# Tuning an antibody Fv against a Pseudomonas DUF1161 protein

The target is a DUF1161 domain-containing protein from Pseudomonas.

Target sequence: MIVAGNALAAPKACEDLKAEIEAKIQAQGVTSYTLEIISAEEAKSQDPAMIVGSCNFGRMKIIYQKNDR

Starting Fv, numbered sequentially along each chain: VH: QVQLVQSGAEVKKPGSSVKVSCKASGGIFDIPAISWVRQAPGQGLEWMGGINFIIQTANYAQKFQGRVTITADESTSTAYMELSSLRSEDTAVYYCARLYGIKSEKGMIWGQGTMVTVSS VL: DIQMTQSPSTLSASVGDRVTITCRASRDILNFLAWYQQKPGKAPKLLIYLASSLLSGVPSRFSGSGSGTEFTLTISSLQPDDFATYYCQQFEYGDQLTFGGGTKVEIK

Predicted starting complex, target first:
């Protein structure tokens, strides 16, 4: 986890993994955020520390952003 | 300046446990993750595991599964790594590391390291 | 687990030399690879992330390339400050991270 955040990885569908991650975030009372499923290629432009999930054999990543609104 | 300060060196007997602390300035909640890496004398780097505070999930390297526990205390901005059933092969320097921000000048922050010696 | 194999284990070089270090992954890790420098008695220092992106403050003589399973770190003109051990590290899956065995760059 030195370059990237410690992420969840699963063989299940990316939407199922995203739902699991969202439940963990909401359980902590976090109210303003986004979670986005993006390709690993798109993730190249993102801060690796914001990768909270990996699915589809690493081809898709789930990116967390804290919204300030 | 952002720092990670680890607890002091430890000498342990085989079969015991060690718990190393890693205190962050600026609060652990501002950090998405902390990793633990060890290095035996004259050897390479070995990732042990880490904790992600966004999802409150710890992951452990397969080699250490069942022997390592990584936790955090919000009130003190401190992460902990506990390694049980110690053996002489666990003699190493243990580091905590925090990704401050890949696009910031700080980059990555490492603790100073904690020497753990396991001997009879 | 994804195994990372570095070569060579040890490299002897002179100041001014071009140095190339290779890292191979046991399976496709796209570009999710980092390079670290470590000097004796000190914590490692991140040099390159995502295979080719230099961190701020890292000298431009350092470069990284590759994707998939084959990666290289190149020092275009070796300086005295560059004698150190270098590690690659994969983070493609995010839940299991693996370092290579390291490459020690020594004075010839």
């Amino acid at each position: 986890m030195i370059v990237a955040g410690n992420a969840l990885a699963a063989p299940k569908a990316c939407e199922d993994l995203k739902a699991e991650i969202e439940a963990k975030i909401q359980a902590q009372g976090v109210t303003s955020y986004t979670l986005e499923i993006i390709s690993a290629e798109e993730a190249k432009s993102q801060d690796p520390a914001m990768i909270v999930g990996s699915c589809n054999f690493g081809r898709m990543k789930i990116i967390y952003q804290k919204n300030d609104r | 300046q952002v720092q990670l300060v680890q607890s002091g060196a430890e000498v342990k007997k085989p079969g015991s446990s060690v718990k190393v602390s890693c205190k962050a300035s600026g609060g652990i909640f501002d950090i998405p993750a902390i990793s633990w890496v060890r290095q035996a004398p004259g050897q390479g780097l070995e990732w042990m595991g880490g904790i992600n505070f966004i999802i409150q999930t710890a992951n452990y390297a397969q080699k250490f599964q069942g022997r390592v526990t990584i936790t955090a205390d919000e009130s003190t901005s401190t992460a902990y790594m506990e390694l049980s059933s110690l053996r002489s092969e666990d003699t190493a320097v243990y580091y905590c590391a925090r990704l401050y921000g890949i696009k910031s000048e700080k980059g990555m922050i490492w603790g100073q390291g904690t020497m753990v010696t396991v001997s009879s | 687990d994804i195994q990372m194999t570095q070569s060579p284990s040890t490299l002897s070089a002179s100041v001014g030399d071009r140095v190339t270090i290779t890292c191979r992954a046991s399976r496709d890790i796209l570009n999710f690879l980092a390079w670290y420098q470590q000097k004796p008695g000190k914590a490692p220092k991140l040099l390159i992330y995502l295979a080719s992106s230099l961190l701020s403050g890292v000298p431009s003589r350092f470069s990284g390339s590759g994707s998939g399973t084959e990666f290289t770190l190149t020092i275009s003109s070796l300086q005295p400050d560059d004698f150190a051990t270098y590690y690659c590290q994969q983070f493609e899956y995010g839940d299991q991270l693996t370092f290579g065995g390291g490459t020690k760059v020594e004075i010839k």

All structures and outcomes here are computed, not measured by experiment.

## Trial 1: VH I54→V and VL L97→V

Does this variant bind better or worse than the starting design?

Prediction: Worse; binding is expected to drop.

VH I54 rests against target I25, V52 and Y64, while VL L97 touches target M1. The shorter valines may fill these hydrophobic sites less well, but the variant has no reliable pose to confirm it. The starting Fv remains the working design.

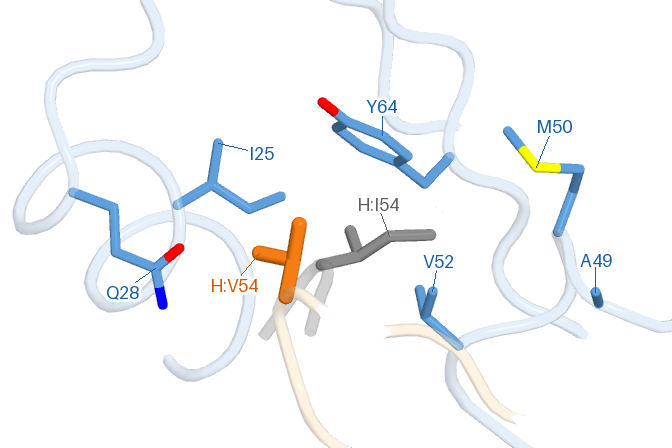
VH I54→V near target I25, V52 and Y64, with the old side chain gray, the new one orange and target residues blue. Dashes in these pictures mark polar contacts in a single prediction; the description keeps to bonds found in a majority of the models.

## Trial 2: VH I55→S and VL N31→I

What do these mutations do to complex formation?

Prediction: It is predicted to be disfavoured.

VH I55 contacts target L8, I21, K24 and V52, and VL N31 meets target K44. Serine offers less nonpolar surface, and isoleucine gives lysine no polar partner. Either could matter, though the variant cannot be placed confidently. Both are dropped.

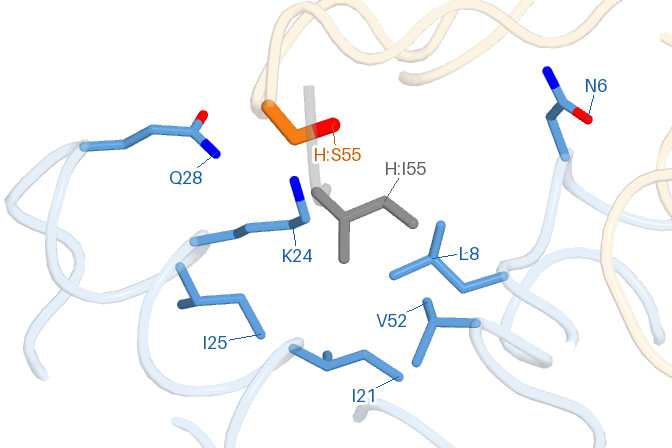
VH I55→S, laid onto the earlier pose, near target L8, I21, K24 and V52.

## Trial 3: VH I54→R and VH L99→H

Is binding increased, decreased or unchanged?

Prediction: Decreased in the model.

VH I54 occupies its hydrophobic patch, and VH L99 touches target V3 and A49. The new pose is uncertain, but burying charged or polar groups on these surfaces is plausibly costly. Neither mutation is kept.

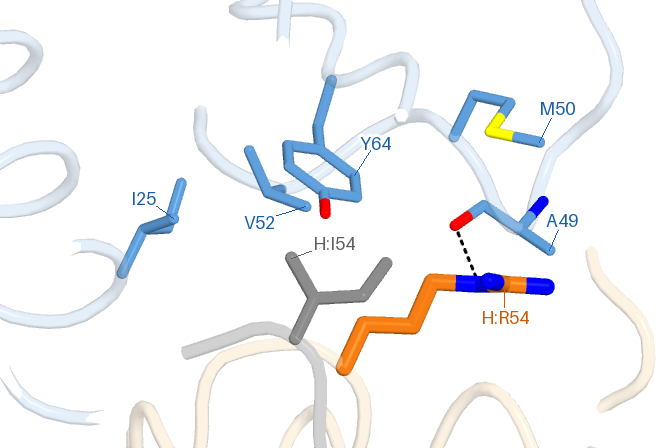
VH I54→R near target I25, V52 and Y64.

## Trial 4: VH N52→A and VL L30→E

How should binding compare with the working design?

Prediction: Likely impaired.

VH N52 hydrogen-bonds to the backbone of target N6, which alanine's side chain cannot do. VL L30 only grazes target A40. Without a dependable new pose, the cause stays open, and the pair is discarded.

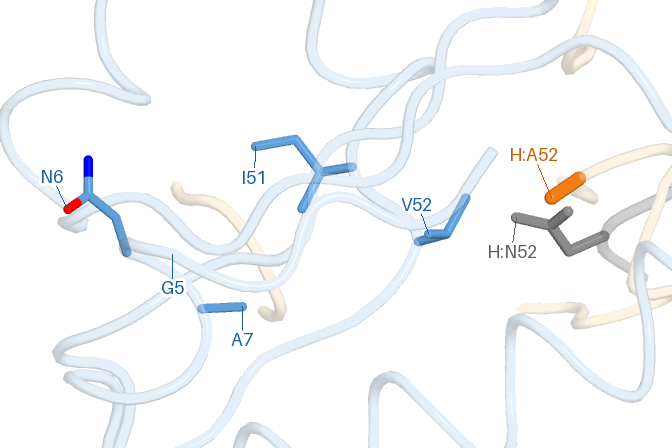
VH N52→A near target G5, N6 and A7.

## Trial 5: VH T57→Y and VH N59→Q

Does this pair favour binding or disfavour it?

Prediction: It disfavours it, as modelled.

VH T57 touches target L8, while VH N59 contacts target N6 and hydrogen-bonds to the A7 backbone. Larger side chains might crowd this loop, although no trustworthy pose emerges. The working design stands.

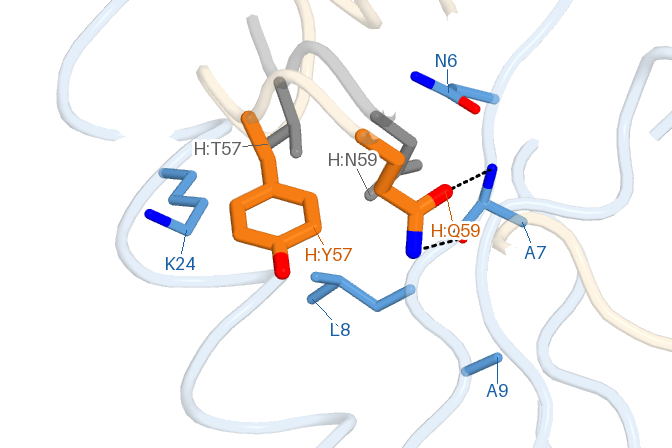
VH T57→Y and N59→Q near target N6, A7 and L8.

## Trial 6: VL N31→D and VL F32→W

How is binding affected?

Prediction: Positively; computed binding improves.

VL D31 turns a simple contact with target K44 into a salt bridge. VL W32 retains target A40 and K61, and its larger ring also reaches A43 and I51. Charge pairing and broader packing may both help, despite lost VH contacts with target G5, L8 and I21. Both mutations join the working design.

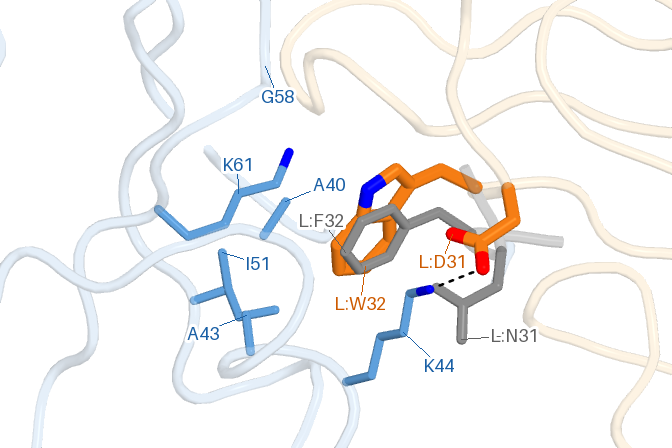
VL N31→D and F32→W near target A40, A43, K44, I51 and K61.

## Trial 7: VH I102→L and VL D31→Y

Would this variant bind better or worse than the working design?

Prediction: Neither; expect about the same.

VL Y31 gives up the salt bridge but lies against target A40 and K44 and hydrogen-bonds to the A40 and E41 backbones. VH 102, lacking a stable contact beforehand, now meets target D47 and P48. Gains may offset losses, and neither mutation is kept.

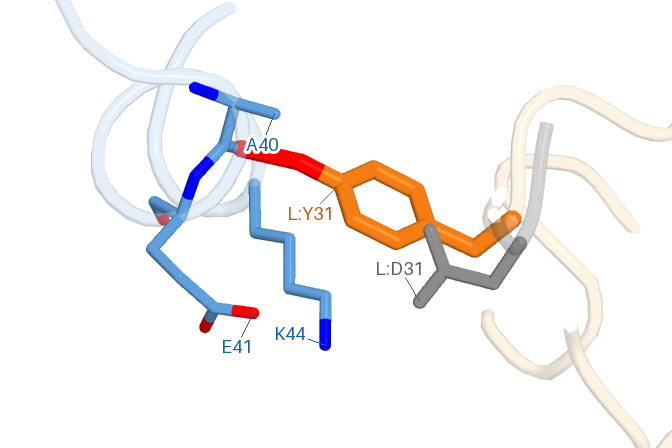
VL D31→Y near target A40, E41 and K44.

## Trial 8: VH K106→W and VL S53→R

What happens to complex formation?

Prediction: It is predicted to be favoured.

Neither original residue engages the target consistently. VH W106 packs against target P48 and hydrogen-bonds to the Q46 backbone, a job suited to indole's flat ring and NH group. VL R53 touches target K44 despite their like charges, and VH G101 gains a backbone hydrogen bond to target D47. Both mutations carry forward.

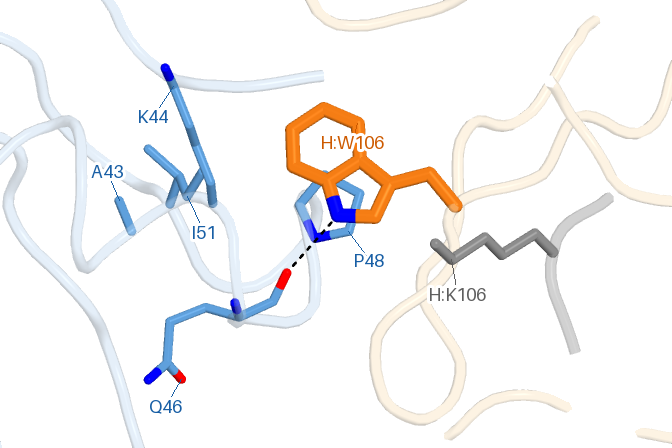
VH K106→W near target K44, Q46 and P48.

## Trial 9: VH Y100→R and VL L50→V

Does binding rise, fall or hold?

Prediction: It is expected to fall.

VH 100 still skims target D47 and P48, and VL 50 still meets target K44. However, the pose shifts, losing the hydrogen bonds from VH G101 to target D47 and from VH W106 to target Q46. That may explain the drop. The pair is rejected.

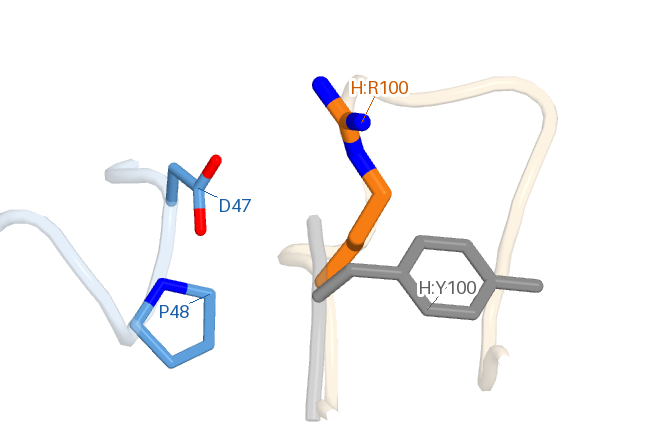
VH Y100→R near target D47 and P48.

## Trial 10: VH S35→P and VL Y93→N

What binding should we expect relative to the working design?

Prediction: Likely comparable.

VH 35 has no persistent contact before or after. VL N93 gains one with target S54, but the pose moves, and VH I54 and I55 lose target M50 and V52 respectively. Neither mutation is adopted.

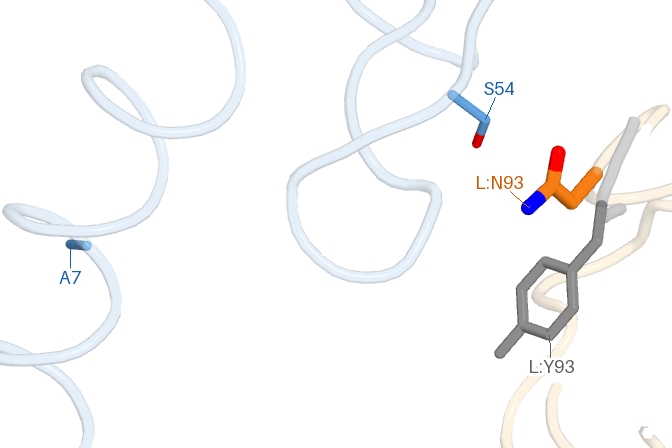
VL Y93→N near target A7 and S54.

## Trial 11: VH I31→H and VL E92→L

Do these mutations help binding or hinder it?

Prediction: They are predicted to help.

VH H31 reaches target Y64, where isoleucine has no lasting contact. VL L92 loses glutamate's salt bridge to target K61, keeps the backbone hydrogen bond to it and the contact with G58, and adds a backbone bond to S54. Backbone placement may matter more than charge here, though the mutations' contributions cannot be separated. Both enter the working design.

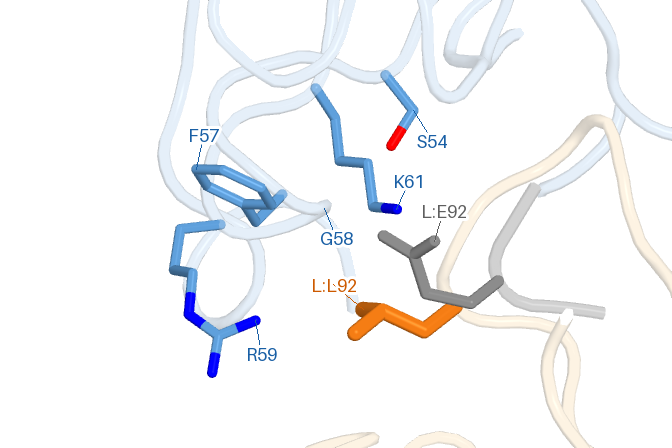
VL E92→L near target S54, G58 and K61.

## Trial 12: VL L50→I and VL D95→N

How does binding respond?

Prediction: Hardly at all, in the model.

VL I50 preserves the contact with target K44. VL N95 turns a glancing contact into a hydrogen bond to the target G5 backbone, but VL L92 loses its bond to target S54, perhaps an even exchange. The working design stays.

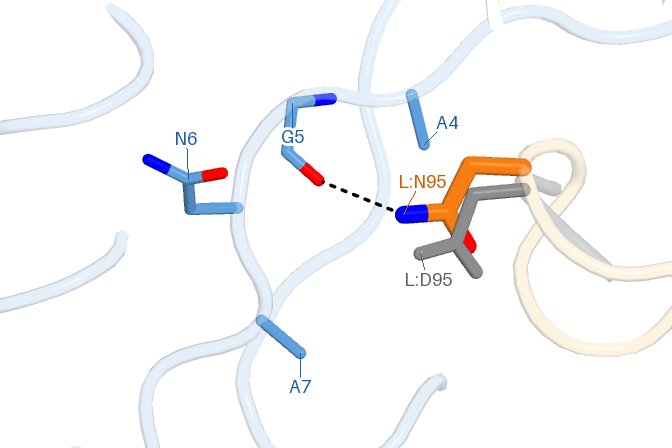
VL D95→N near target G5, N6 and A7.

## Trial 13: VH I34→V and VL G94→P

Is this variant a better or worse binder?

Prediction: Neither; modelled binding is similar.

VL P94 settles against target A4, A7, A9 and S54, whereas glycine only brushes the target. VH 34 trades a faint touch on target M1 for a backbone hydrogen bond to N6. These added contacts do not explain the flat result. Neither mutation is retained.

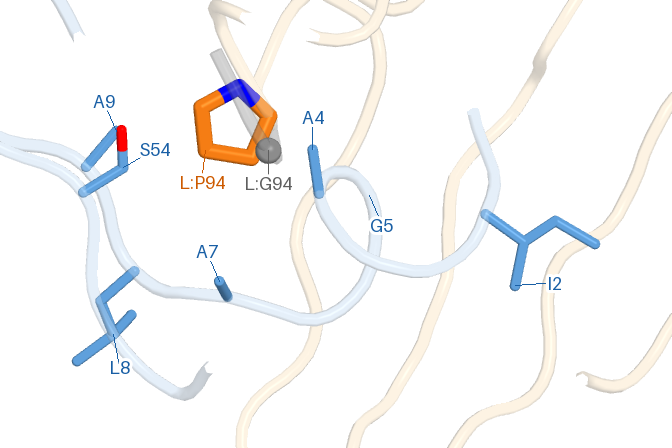
VL G94→P near target A4, A7, A9 and S54.

## Trial 14: VH S35→Q and VL D28→Q

How does complex formation fare?

Prediction: It is predicted to be unaffected.

VH Q35 loses serine's packing and hydrogen bond with target M1, and VL Q28 loses the salt bridge to target R59. VH H31 picks up target M50. Neither lost interaction appears essential, but the pair is set aside.

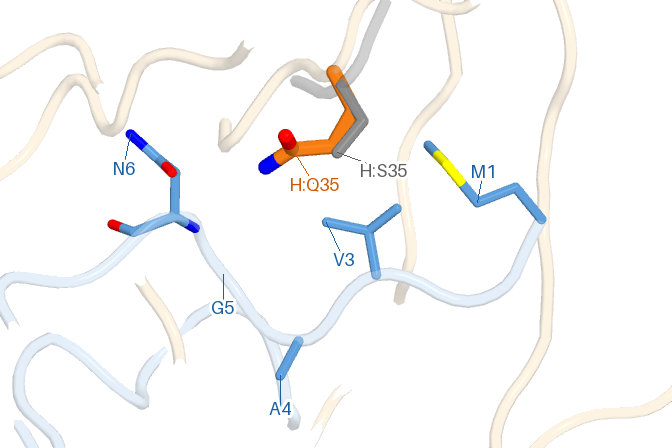
VH S35→Q near target M1 and V3.

## Trial 15: VH R98→N and VH G101→H

Is binding stronger, weaker or unchanged?

Prediction: Unchanged, as computed.

VH H101 exchanges the backbone hydrogen bond to target D47 for packing against D47 and P48, which may compensate. VH N98 loses only a marginal contact with target A49. Neither carries forward.

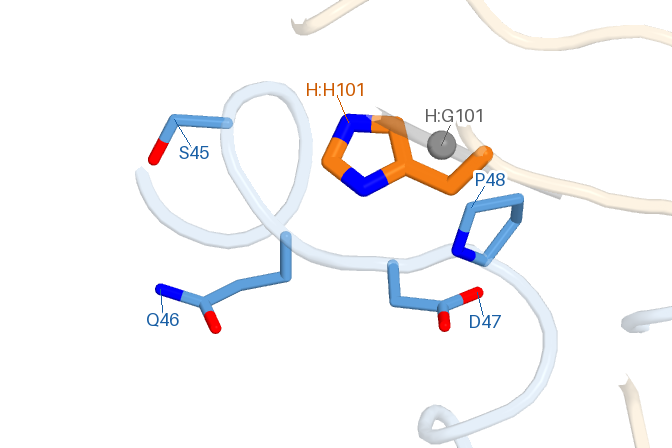
VH G101→H near target D47 and P48.

## Trial 16: VL R53→S and VL L92→V

Where should binding stand against the working design?

Prediction: Likely comparable.

Restoring VL S53 removes both a contact with target K44 and the nearby like charge. This hints, without proof, that VH W106 matters more in trial 8. VL V92 loses target G58 but keeps both backbone bonds, to S54 and K61. The working design is unchanged.

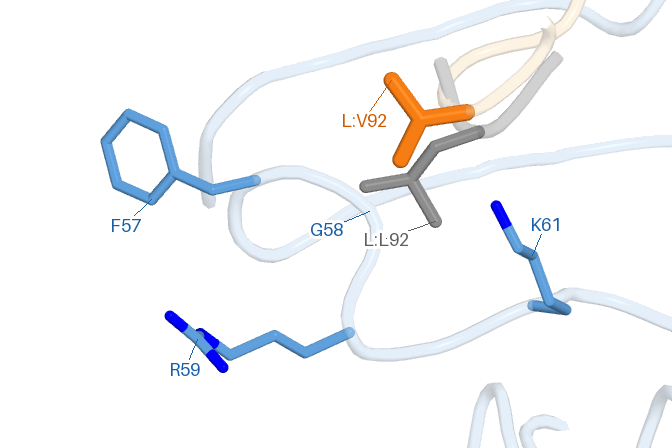
VL L92→V near target G58 and K61.

## Trial 17: VH I34→R and VH I55→T

Is binding favoured or disfavoured?

Prediction: Neither, it seems from the model.

VH R34 loses only a slight touch on target M1. VH T55 keeps target K24 and exchanges V3 for V52. Branched like isoleucine, threonine may preserve packing that serine cannot, though trial 2 has a different background and partner mutation. The pair is not kept.

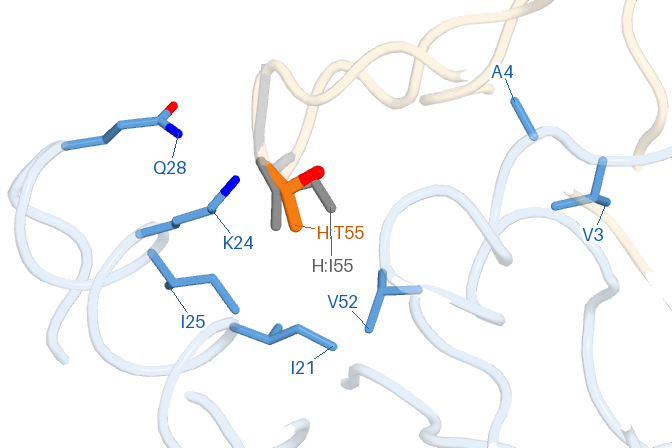
VH I55→T near target V3, K24 and V52.

## The resulting design

The best design comes from trial 11 and carries VH I31→H and K106→W with VL N31→D, F32→W, S53→R and E92→L. It is predicted to bind far better than the start, with moderate confidence in its modelled interface.

Final sequence: VH: QVQLVQSGAEVKKPGSSVKVSCKASGGIFDHPAISWVRQAPGQGLEWMGGINFIIQTANYAQKFQGRVTITADESTSTAYMELSSLRSEDTAVYYCARLYGIKSEWGMIWGQGTMVTVSS VL: DIQMTQSPSTLSASVGDRVTITCRASRDILDWLAWYQQKPGKAPKLLIYLASRLLSGVPSRFSGSGSGTEFTLTISSLQPDDFATYYCQQFLYGDQLTFGGGTKVEIK

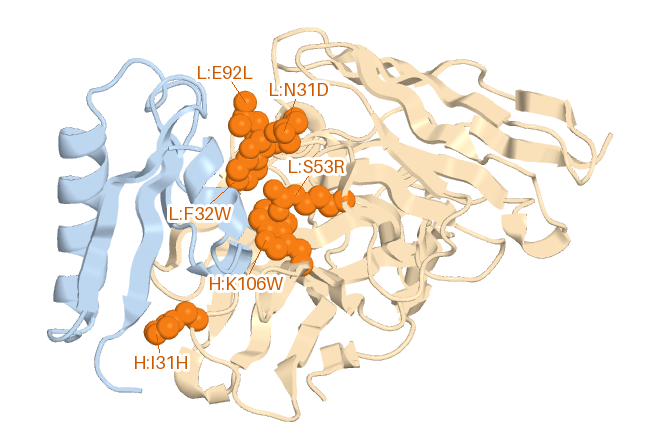
The final complex, with the target pale blue, the binder pale orange and mutated side chains as orange spheres.

## What this target wants from a binder

The predictions favour large aromatics at VL 32 and VH 106, covering target A40, A43, K44, P48 and I51. Nearby, VL 31 suits an aspartate that pairs with target K44, or apparently a hydrogen-bonding tyrosine. They also favour histidine at VH 31 against target Y64, and leucine or valine at VL 92, whose backbone bonds to target S54 and K61.

VH I54 and L99 supply hydrophobic packing worth preserving, while VH 55 seems to accept isoleucine or threonine. Contacts with the target's N-terminal loop vary between models, and adding more brings no predicted gain.

The predictions discourage shrinking or charging VH 54, serine at VH 55, alanine at VH 52, enlarging VH 57 and 59 together, and combining VH Y100→R with VL L50→V. Because every mutation comes in a pair, each single-position preference remains an inference.